# Nanobody replacements at an acidic surface of RidA

A glycine flanked by a glutamate and an aspartate marked the binding site on the target, the enamine deaminase RidA from a Nitrospinota bacterium. The site combined this acidic loop with neighbouring helices and loops, and the binder was a nanobody of 118 residues. All structures and binding outcomes described here were computed, and none was measured.

Target sequence: MLDSHSDIVRRVGPLRPLSDPPPLAGGFAFNESILGGIGVPKEQIVPETVKPVAAYSTGFKVSGGSLIMLAGMVSADTEGNTVGEGDIGAQTQKVFDNIRETLEAAGAGLKDIIRLTVYLTDRADFPGHMKVRSGLLTEPYPASTLLIISGLARPEWLVEIDTVAFIED

Starting binder sequence: QVQLVESGGGLVQPGGSLRLSCVASGFTFSRYNMNWFRQAPGKEREFVAGVFPTGGITYYADSVKGRFTVSRDDAKNTVYLQMNSLKPEDTGVYYCKRGGGGPEYSLWGQGTQVTVSS

The two are predicted to dock like this:
């Protein structure tokens, strides 16, 4: 008297509290075979025909957690003074310090960053920026956009970074 | 006046060495990261080496790592590029660039020619 069409329904049935044991005795749990990371909370997207040309990821698909979206960060201390005028290395470090501290207030860290958008005011500062950045980030790298722009809100700011992070519930 | 003046270029055989100097004037040299760029005929300027103002931390293009050494002497307002094991592909005009300025405050030297040829 059991109807086999219910197999699909059990696959997408209502969620239960996370601590509950499996609900069915004697039955096989519906196995969601995962190929390519389907069903994971943070899935790196790795297309066959699109490859990164540097230390960044092509993208992430996220689910089952919280997005943390930051304001653009600049090399400013708590008093609004610029740290490292004339020095892209010091400014990049200070921007990442501000990002890290803001993420920590949200229960996250630099490892949870999934996307960066980087605004530099001088193409010649790209290598110096990357020197500092490469010491702060680890695989899997964030998805990344980097632009050379004509300027930031203050002329002494050499870099601004817009950040998105993700943490699992 | 604010300027950067490079010197030390010349003609050298493959495997030879040169030392470039860049003397800065008219600004607080010790605040700025300093860079070397080069431009081969018909090509865009490319990054060669850089040095941060604090701690003497250096960084290099992959094509010159292990052969070139960048350094700075803040007392002399001078950045140096020691070039060893020179190759024909190192031929070009070498420019000193003050970092950290953005497009409105960008400062380049006039360049010094390096030619590596037998």
């Amino acid at each position: 008297m059991l109807d086999s069409h219910s197999d699909i329904v059990r696959r997408v049935g209502p969620l239960r509290p996370l601590s509950d044991p499996p609900p069915l005795a004697g039955g096989f749990a519906f196995n969601e075979s995962i190929l390519g990371g389907i069903g994971v909370p943070k899935e790196q997207i790795v297309p066959e025909t699109v490859k990164p040309v540097a230390a960044y990821s092509t993208g992430f698909k996220v689910s089952g957690g919280s997005l943390i979206m930051l304001a653009g960060m600049v090399s400013a201390d708590t008093e609004g003074n610029t740290v490292g005028e004339g020095d892209i290395g010091a400014q990049t470090q200070k921007v990442f310090d501000n990002i890290r501290e803001t993420l920590e207030a949200a229960g996250a860290g630099l490892k949870d960053i999934i996307r960066l958008t980087v605004y530099l005011t001088d193409r010649a500062d790209f290598p110096g920026h990357m020197k500092v950045r490469s010491g702060l980030l680890t695989e899997p790298y964030p998805a990344s956009t980097l632009l050379i722009i004509s300027g930031l809100a203050r002329p002494e700011w050499l870099v601004e970074i817009d950040t998105v992070a993700f943490i699992e519930d | 006046q604010v300027q950067l003046v490079e010197s030390g270029g010349g003609l050298v055989q493959p495997g030879g060495s040169l030392r470039l100097s860049c003397v800065a004037s008219g600004f607080t040299f010790s605040r700025y990261n300093m860079n070397w760029f080069r431009q081969a005929p018909g090509k865009e300027r490319e990054f060669v080496a850089g040095v941060f103002p604090t701690g003497g931390i250096t960084y290099y293009a992959d094509s010159v790592k292990g052969r070139f050494t960048v350094s700075r002497d803040d007392a002399k307002n001078t950045v140096y590029l020691q070039m060893n094991s020179l190759k024909p592909e190192d031929t070009g005009v070498y420019y000193c660039k003050r970092g950290g300025g953005g497009p409105e405050y960008s400062l380049w030297g006039q360049g010094t020619q390096v030619t590596v040829s037998s």

Residues are numbered sequentially along each chain, without an antibody numbering scheme. In the starting model, the binder's CDR1 met the target's G86, I88 and D125, CDR2 covered the helical surface around G128, and CDR3 reached T121, D122, D125 and S150. Each trial was built on the best design so far and compared with it, and replacements were carried forward only where stated.

## 1. F52S + P103E

Per the model, F52S + P103E probably lowered affinity by a large margin, and the variant had no reliable placement on the target. The binder's F52, in CDR2, had rested against target G89, G128, K131 and V132, while P103, in CDR3, had met T121 and S150. Serine cannot cover the area of an aromatic ring, and glutamate added negative charge to a binder facing an acidic site. Either could have been responsible.

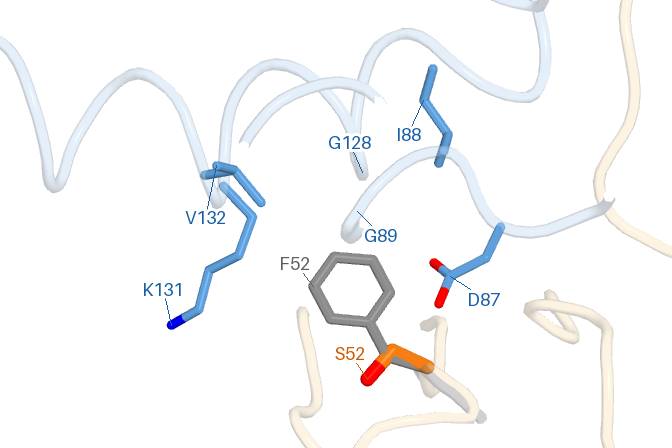
F52S overlaid on the earlier pose near G89, G128, K131 and V132, with the old side chain gray, the new one orange and target residues blue. Throughout, dashed lines are the polar contacts of just the one model drawn; the discussion ignores those that don't recur across predictions.

## 2. R31S

Engineered into the starting design, R31S greatly loosened predicted binding. The binder's R31, in CDR1, had only grazed target E85, G86 and D87, yet without it the model could not settle on a complex. Such light contact did not explain so large a loss, although the arginine may have supplied longer-range attraction to the acidic loop.

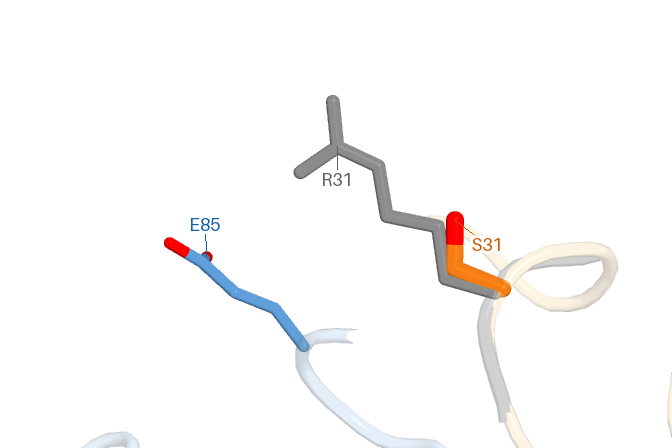
R31S overlaid on the earlier pose, with target E85.

## 3. P53I + G101L

With P53I + G101L, the modelled hold on the target loosened sharply, leaving no dependable binding geometry. The binder's P53, in CDR2, had lain against target D87, and G101, in CDR3, had brushed D122 and L158. Both replacements brought branched hydrocarbon side chains towards carboxylates, which prefer water or polar partners. Crowding at either position was also plausible.

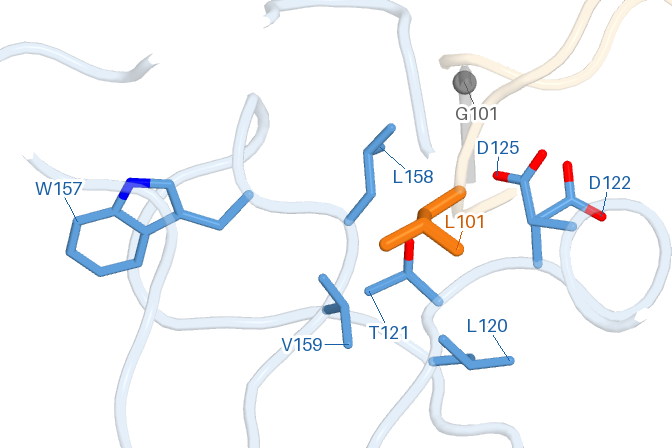
G101L overlaid on the earlier pose, near target T121, D122, D125 and L158.

## 4. P53K + P103V

The predicted verdict on P53K + P103V was much weaker binding, with the binder's position unresolved. Lysine at binder position 53 might have paired with target D87, which the proline had touched, but no such benefit was evident. Valine replaced the CDR3 proline beside target T121 and S150. Because proline restricts the backbone, losing both rings could have reshaped the loops.

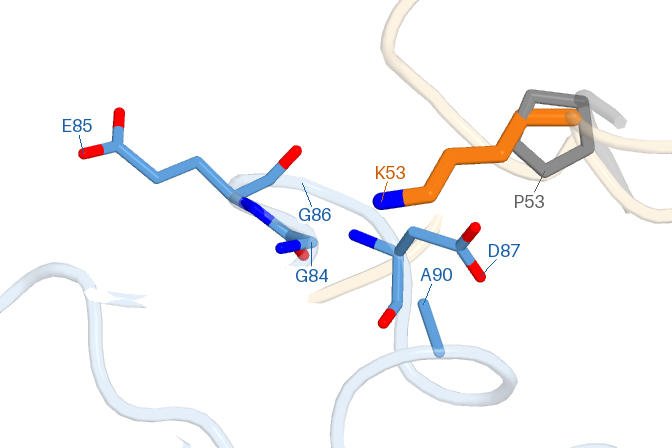
P53K overlaid on the earlier pose, near target E85, G86, D87 and A90.

## 5. K97N + G100L

According to the model, K97N + G100L probably cut affinity heavily, and no trustworthy complex emerged. In the binder's CDR3, K97 had formed a salt bridge with target D122 and leaned on A124, while the G100 backbone had hydrogen-bonded to D125. Asparagine is too short and lacks the charge to replace that salt bridge, and leucine added bulk where the backbone approached the target. Their effects could not be separated.

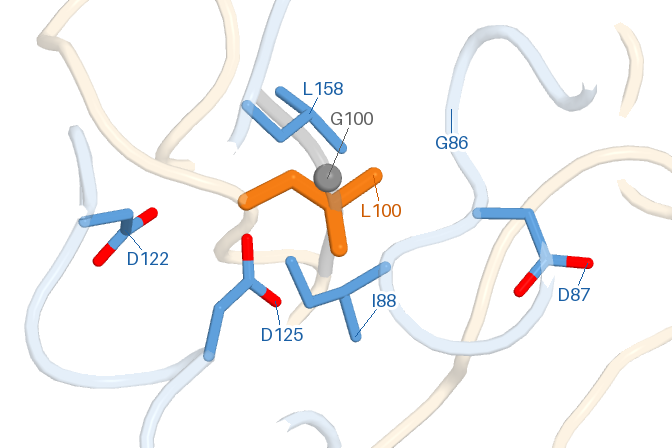
G100L overlaid on the earlier pose, near target I88, D122, D125 and L158.

## 6. G100S + G102Q

Introduced together, G100S + G102Q markedly loosened predicted binding and left the binding mode uncertain. Besides the backbone bond from binder G100 to target D125, this stretch of CDR3 had made faint contact with T121, D122 and L158 through G102. Both new side chains could form hydrogen bonds, but the loop may have needed glycine's small size or backbone freedom at one of these positions.

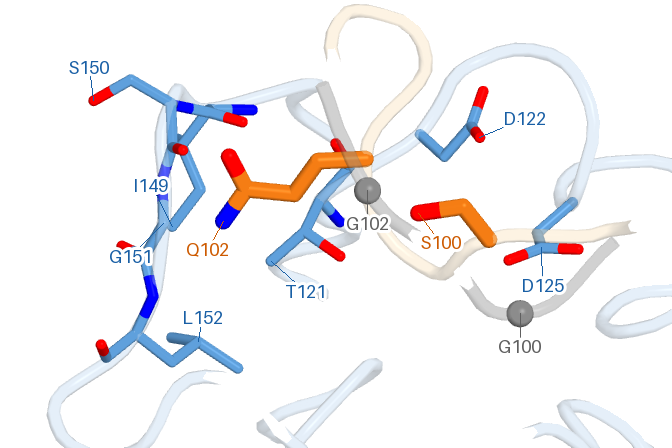
G100S + G102Q overlaid on the earlier pose, near target T121, D122, D125 and S150.

## 7. Y59W + G101P

With Y59W + G101P, the computed hold on the target became far weaker, and the binder could not be placed with confidence. Its Y59, in CDR2, had lain across target P127, G128 and K131, a surface that might not accommodate the larger tryptophan. Proline at binder position 101, near target D122 and L158, stiffened the backbone and removed an amide hydrogen, offering another possible cause.

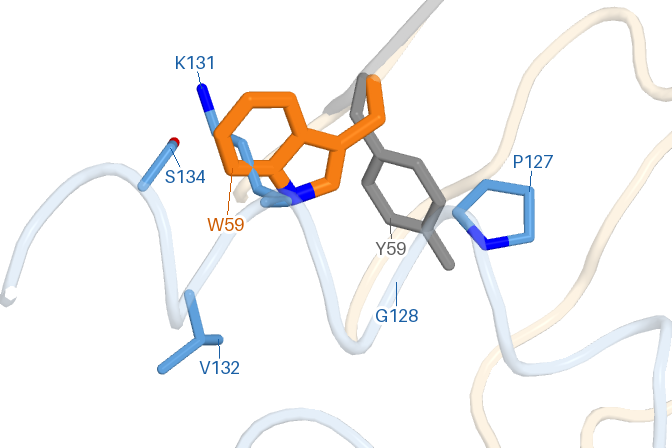
Y59W overlaid on the earlier pose, near target P127, G128, K131 and V132.

## 8. N33Q + Y105G

Predicted binding was much worse for N33Q + Y105G, which yielded no convincing arrangement of the chains. The binder's N33, in CDR1, had made a backbone-to-backbone hydrogen bond with target G86 and had also bonded to the I88 backbone and to D125. Glutamine's extra carbon could have pushed the amide out of register. Binder Y105 had only skimmed target P155, but its removal might have altered CDR3.

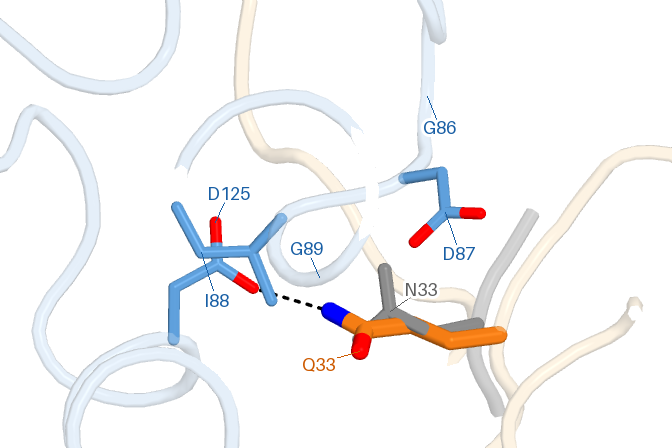
N33Q with target G86, D87, I88, G89 and D125.

## 9. N35L

Per the model, N35L probably boosted affinity, and it was carried forward. The binder's N35, at the end of CDR1, had scarcely reached target A124, whereas leucine packed against it. An alanine methyl group offers nothing to a polar amide, so the gain likely came from a better nonpolar match. Binder F37 and K97 already contacted the same alanine.

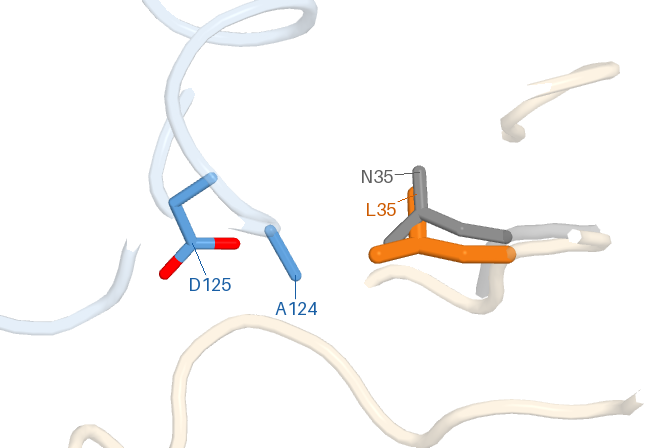
N35L with target A124 and D125.

## 10. K97H + G100H

Engineered into the best design so far, K97H + G100H greatly loosened modelled binding, and the binder shifted on the target. Its H97 still touched target A124 but lost the salt bridge to D122, as expected for a shorter, mostly uncharged side chain. H100 pressed against D122 and L158 in place of the backbone bond to D125. Binder L35 also lost its contact with A124. The new packing apparently did not repay these losses.

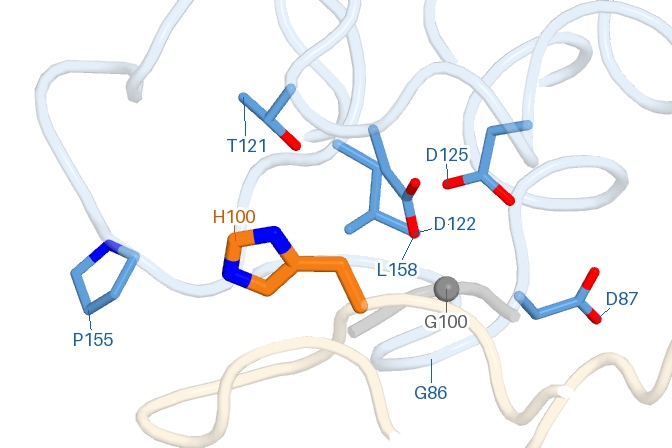
G100H with target T121, D122, D125 and L158.

## 11. G101L

With G101L alone, the predicted hold on the target loosened severely, and no credible complex was obtained. The binder's G101 had made only marginal contact with target L158. A leucine might have packed there, so the result suggested that CDR3 lacked room for it or needed a conformation favoured by glycine. This replacement could therefore have accounted for the loss in trial 3 without any help from P53I.

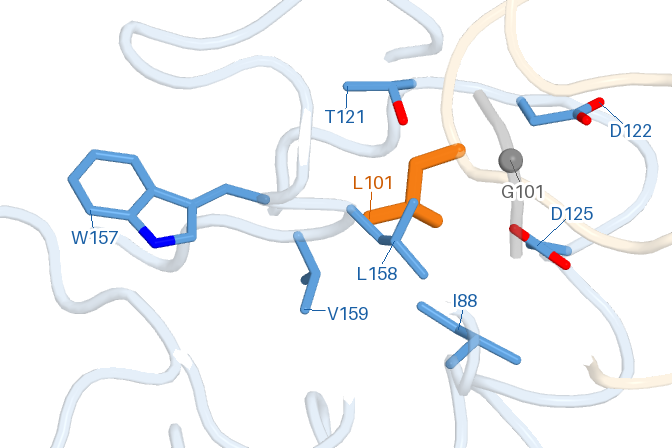
G101L overlaid on the earlier pose, near target T121, D122, W157 and L158.

## 12. P53R

The computed verdict on P53R was far poorer binding, with no well-defined position for the binder. Arginine replaced the compact CDR2 proline that had rested on target D87. As with lysine in trial 4, a positive charge near this aspartate brought no evident benefit. Here the replacement stood alone, suggesting that a long side chain fitted poorly against the acidic loop.

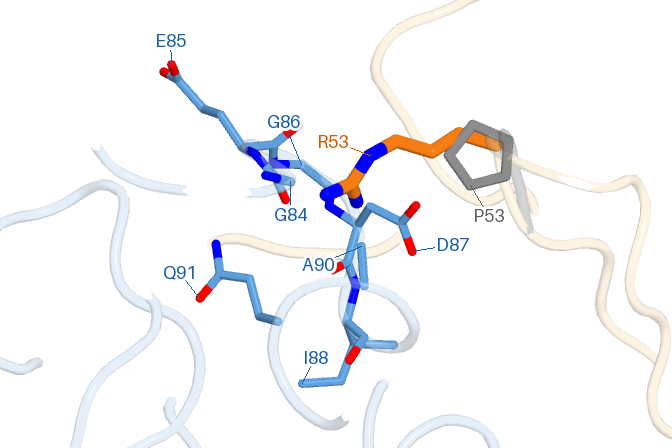
P53R overlaid on the earlier pose, near target E85, D87, A90 and Q91.

## 13. P53G + G102S

The model indicated that P53G + G102S probably raised affinity, and both replacements were carried forward. Where proline had merely packed on target D87, the binder's G53 formed a backbone hydrogen bond to it, and neighbouring T54 gained one too. Glycine has the amide hydrogen that proline lacks, without the bulk of isoleucine, lysine or arginine. Binder S102 remained at the fringe of target T121 and D122, like the glycine before it. The contacts thus pointed to position 53, although neither replacement was tested alone.

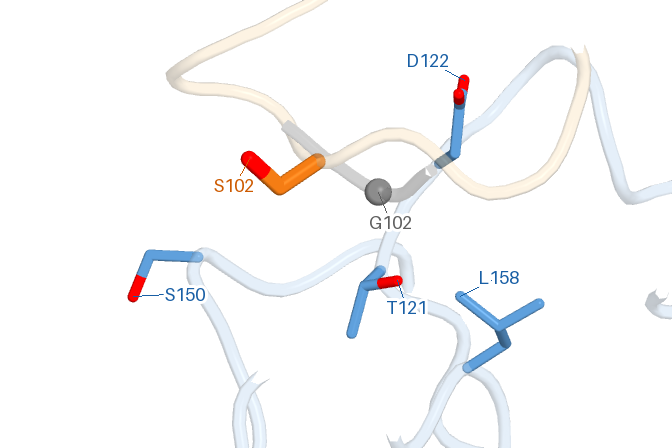
G102S with target T121, D122, S150 and L158.

## 14. F52Y + Y59T

Built into the best design so far, F52Y + Y59T loosened predicted binding drastically and left the complex poorly defined. The binder's F52 and Y59 had jointly covered target G128 and K131, with F52 extending to G89 and V132, and Y59 to P127. Tyrosine at position 52 may have buried a hydroxyl without a partner, while threonine at position 59 was probably too small to replace a ring.

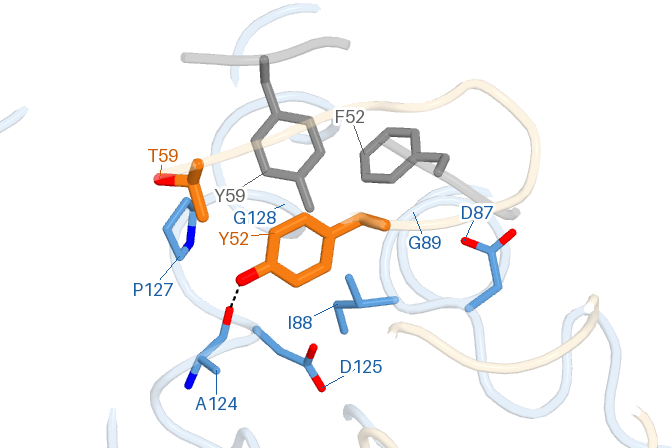
F52Y + Y59T with target I88, G89, P127 and G128.

## 15. N33T + P103L

With N33T + P103L, the modelled hold on the target tightened, and both replacements were kept. The binder's T33 retained the hydrogen bonds to the backbones of target G86 and I88, exchanged the bond to D125 for one to D87, and packed against I88. Binder F52 now reached I88 as well. Threonine, shorter than the glutamine of trial 8, offers a hydroxyl and a methyl group that plausibly suited this mixed surface. Binder L103 kept contact with target S150 but gave up T121. Which replacement drove the gain was not established.

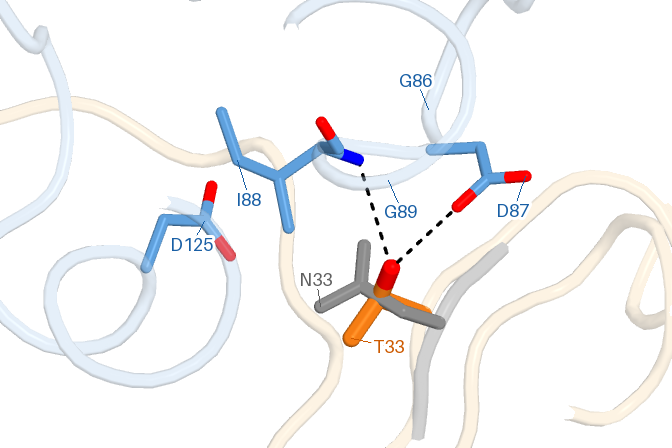
N33T with target G86, D87, I88, G89 and D125.

## 16. F52Q + L103F

Predicted binding worsened greatly with F52Q + L103F, and the model found no secure placement. The binder's F52 had spanned target I88, G89, G128, K131 and V132, a surface that a flexible, polar glutamine would likely cover poorly. Phenylalanine at binder position 103 may also have been too bulky beside target S150. Every variant lacking F52 had fared badly, though each carried a second replacement.

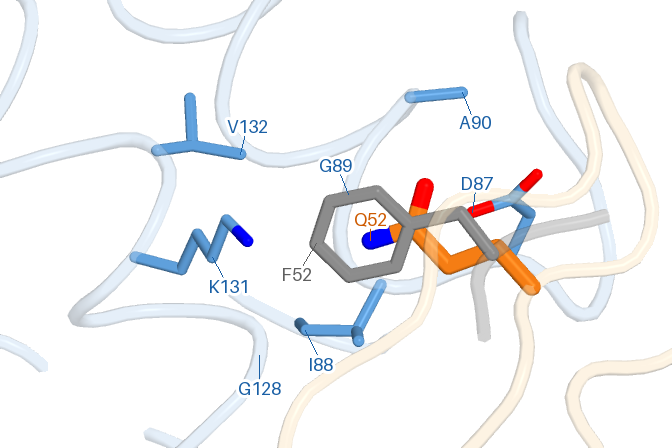
F52Q with target I88, G89, G128, K131 and V132.

## Final design and preferences of the target

The best design overall came from trial 15 and carried N33T + N35L + P53G + G102S + P103L. Its predicted binding was far better than that of the starting design, and its interface was modelled with confidence.

Final binder sequence: QVQLVESGGGLVQPGGSLRLSCVASGFTFSRYTMLWFRQAPGKEREFVAGVFGTGGITYYADSVKGRFTVSRDDAKNTVYLQMNSLKPEDTGVYYCKRGGGSLEYSLWGQGTQVTVSS

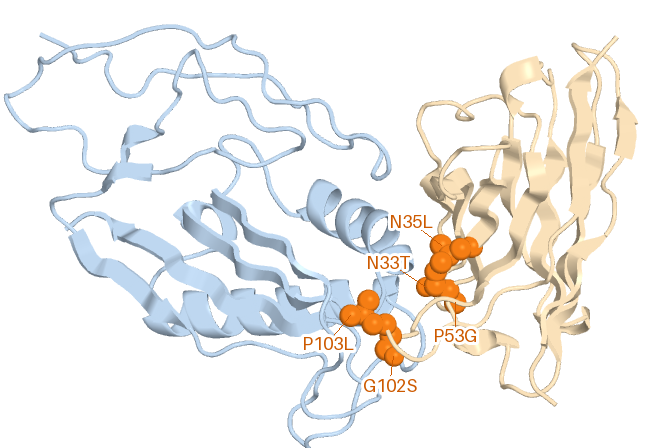
The final complex, with the target pale blue, the binder pale orange and side chains that differ from the start shown as orange spheres.

At the target's acidic loop, the predictions favoured small binder residues and accessible backbone. T33 bonded to G86, D87 and I88, while G53 and T54 bonded to D87. Binder Y32 lay on G86, and R31 formed a salt bridge with E85 in the final model.

On the helical surface, they favoured aromatic and nonpolar cover. Binder F52 and Y59 shared target G128 and K131, F47 met P127, and L35 and F37 met A124. In CDR3, they favoured a long, positive side chain at position 97 for target D122, and glycines at 100 and 101, whose backbones bonded to D125 and to T121 and D122, respectively. Serine at 102 was accommodated, as was leucine at 103 against target S150.

The clearest replacements to avoid, each predicted to be very costly alone, were R31S, P53R and G101L. Paired replacements also argued, less directly, against changing binder F52, Y59, K97 or G100. Overall, the predictions favoured keeping the aromatic rings and salt bridges, matching A124 with a nonpolar side chain, and letting the binder's backbone approach the target's aspartates.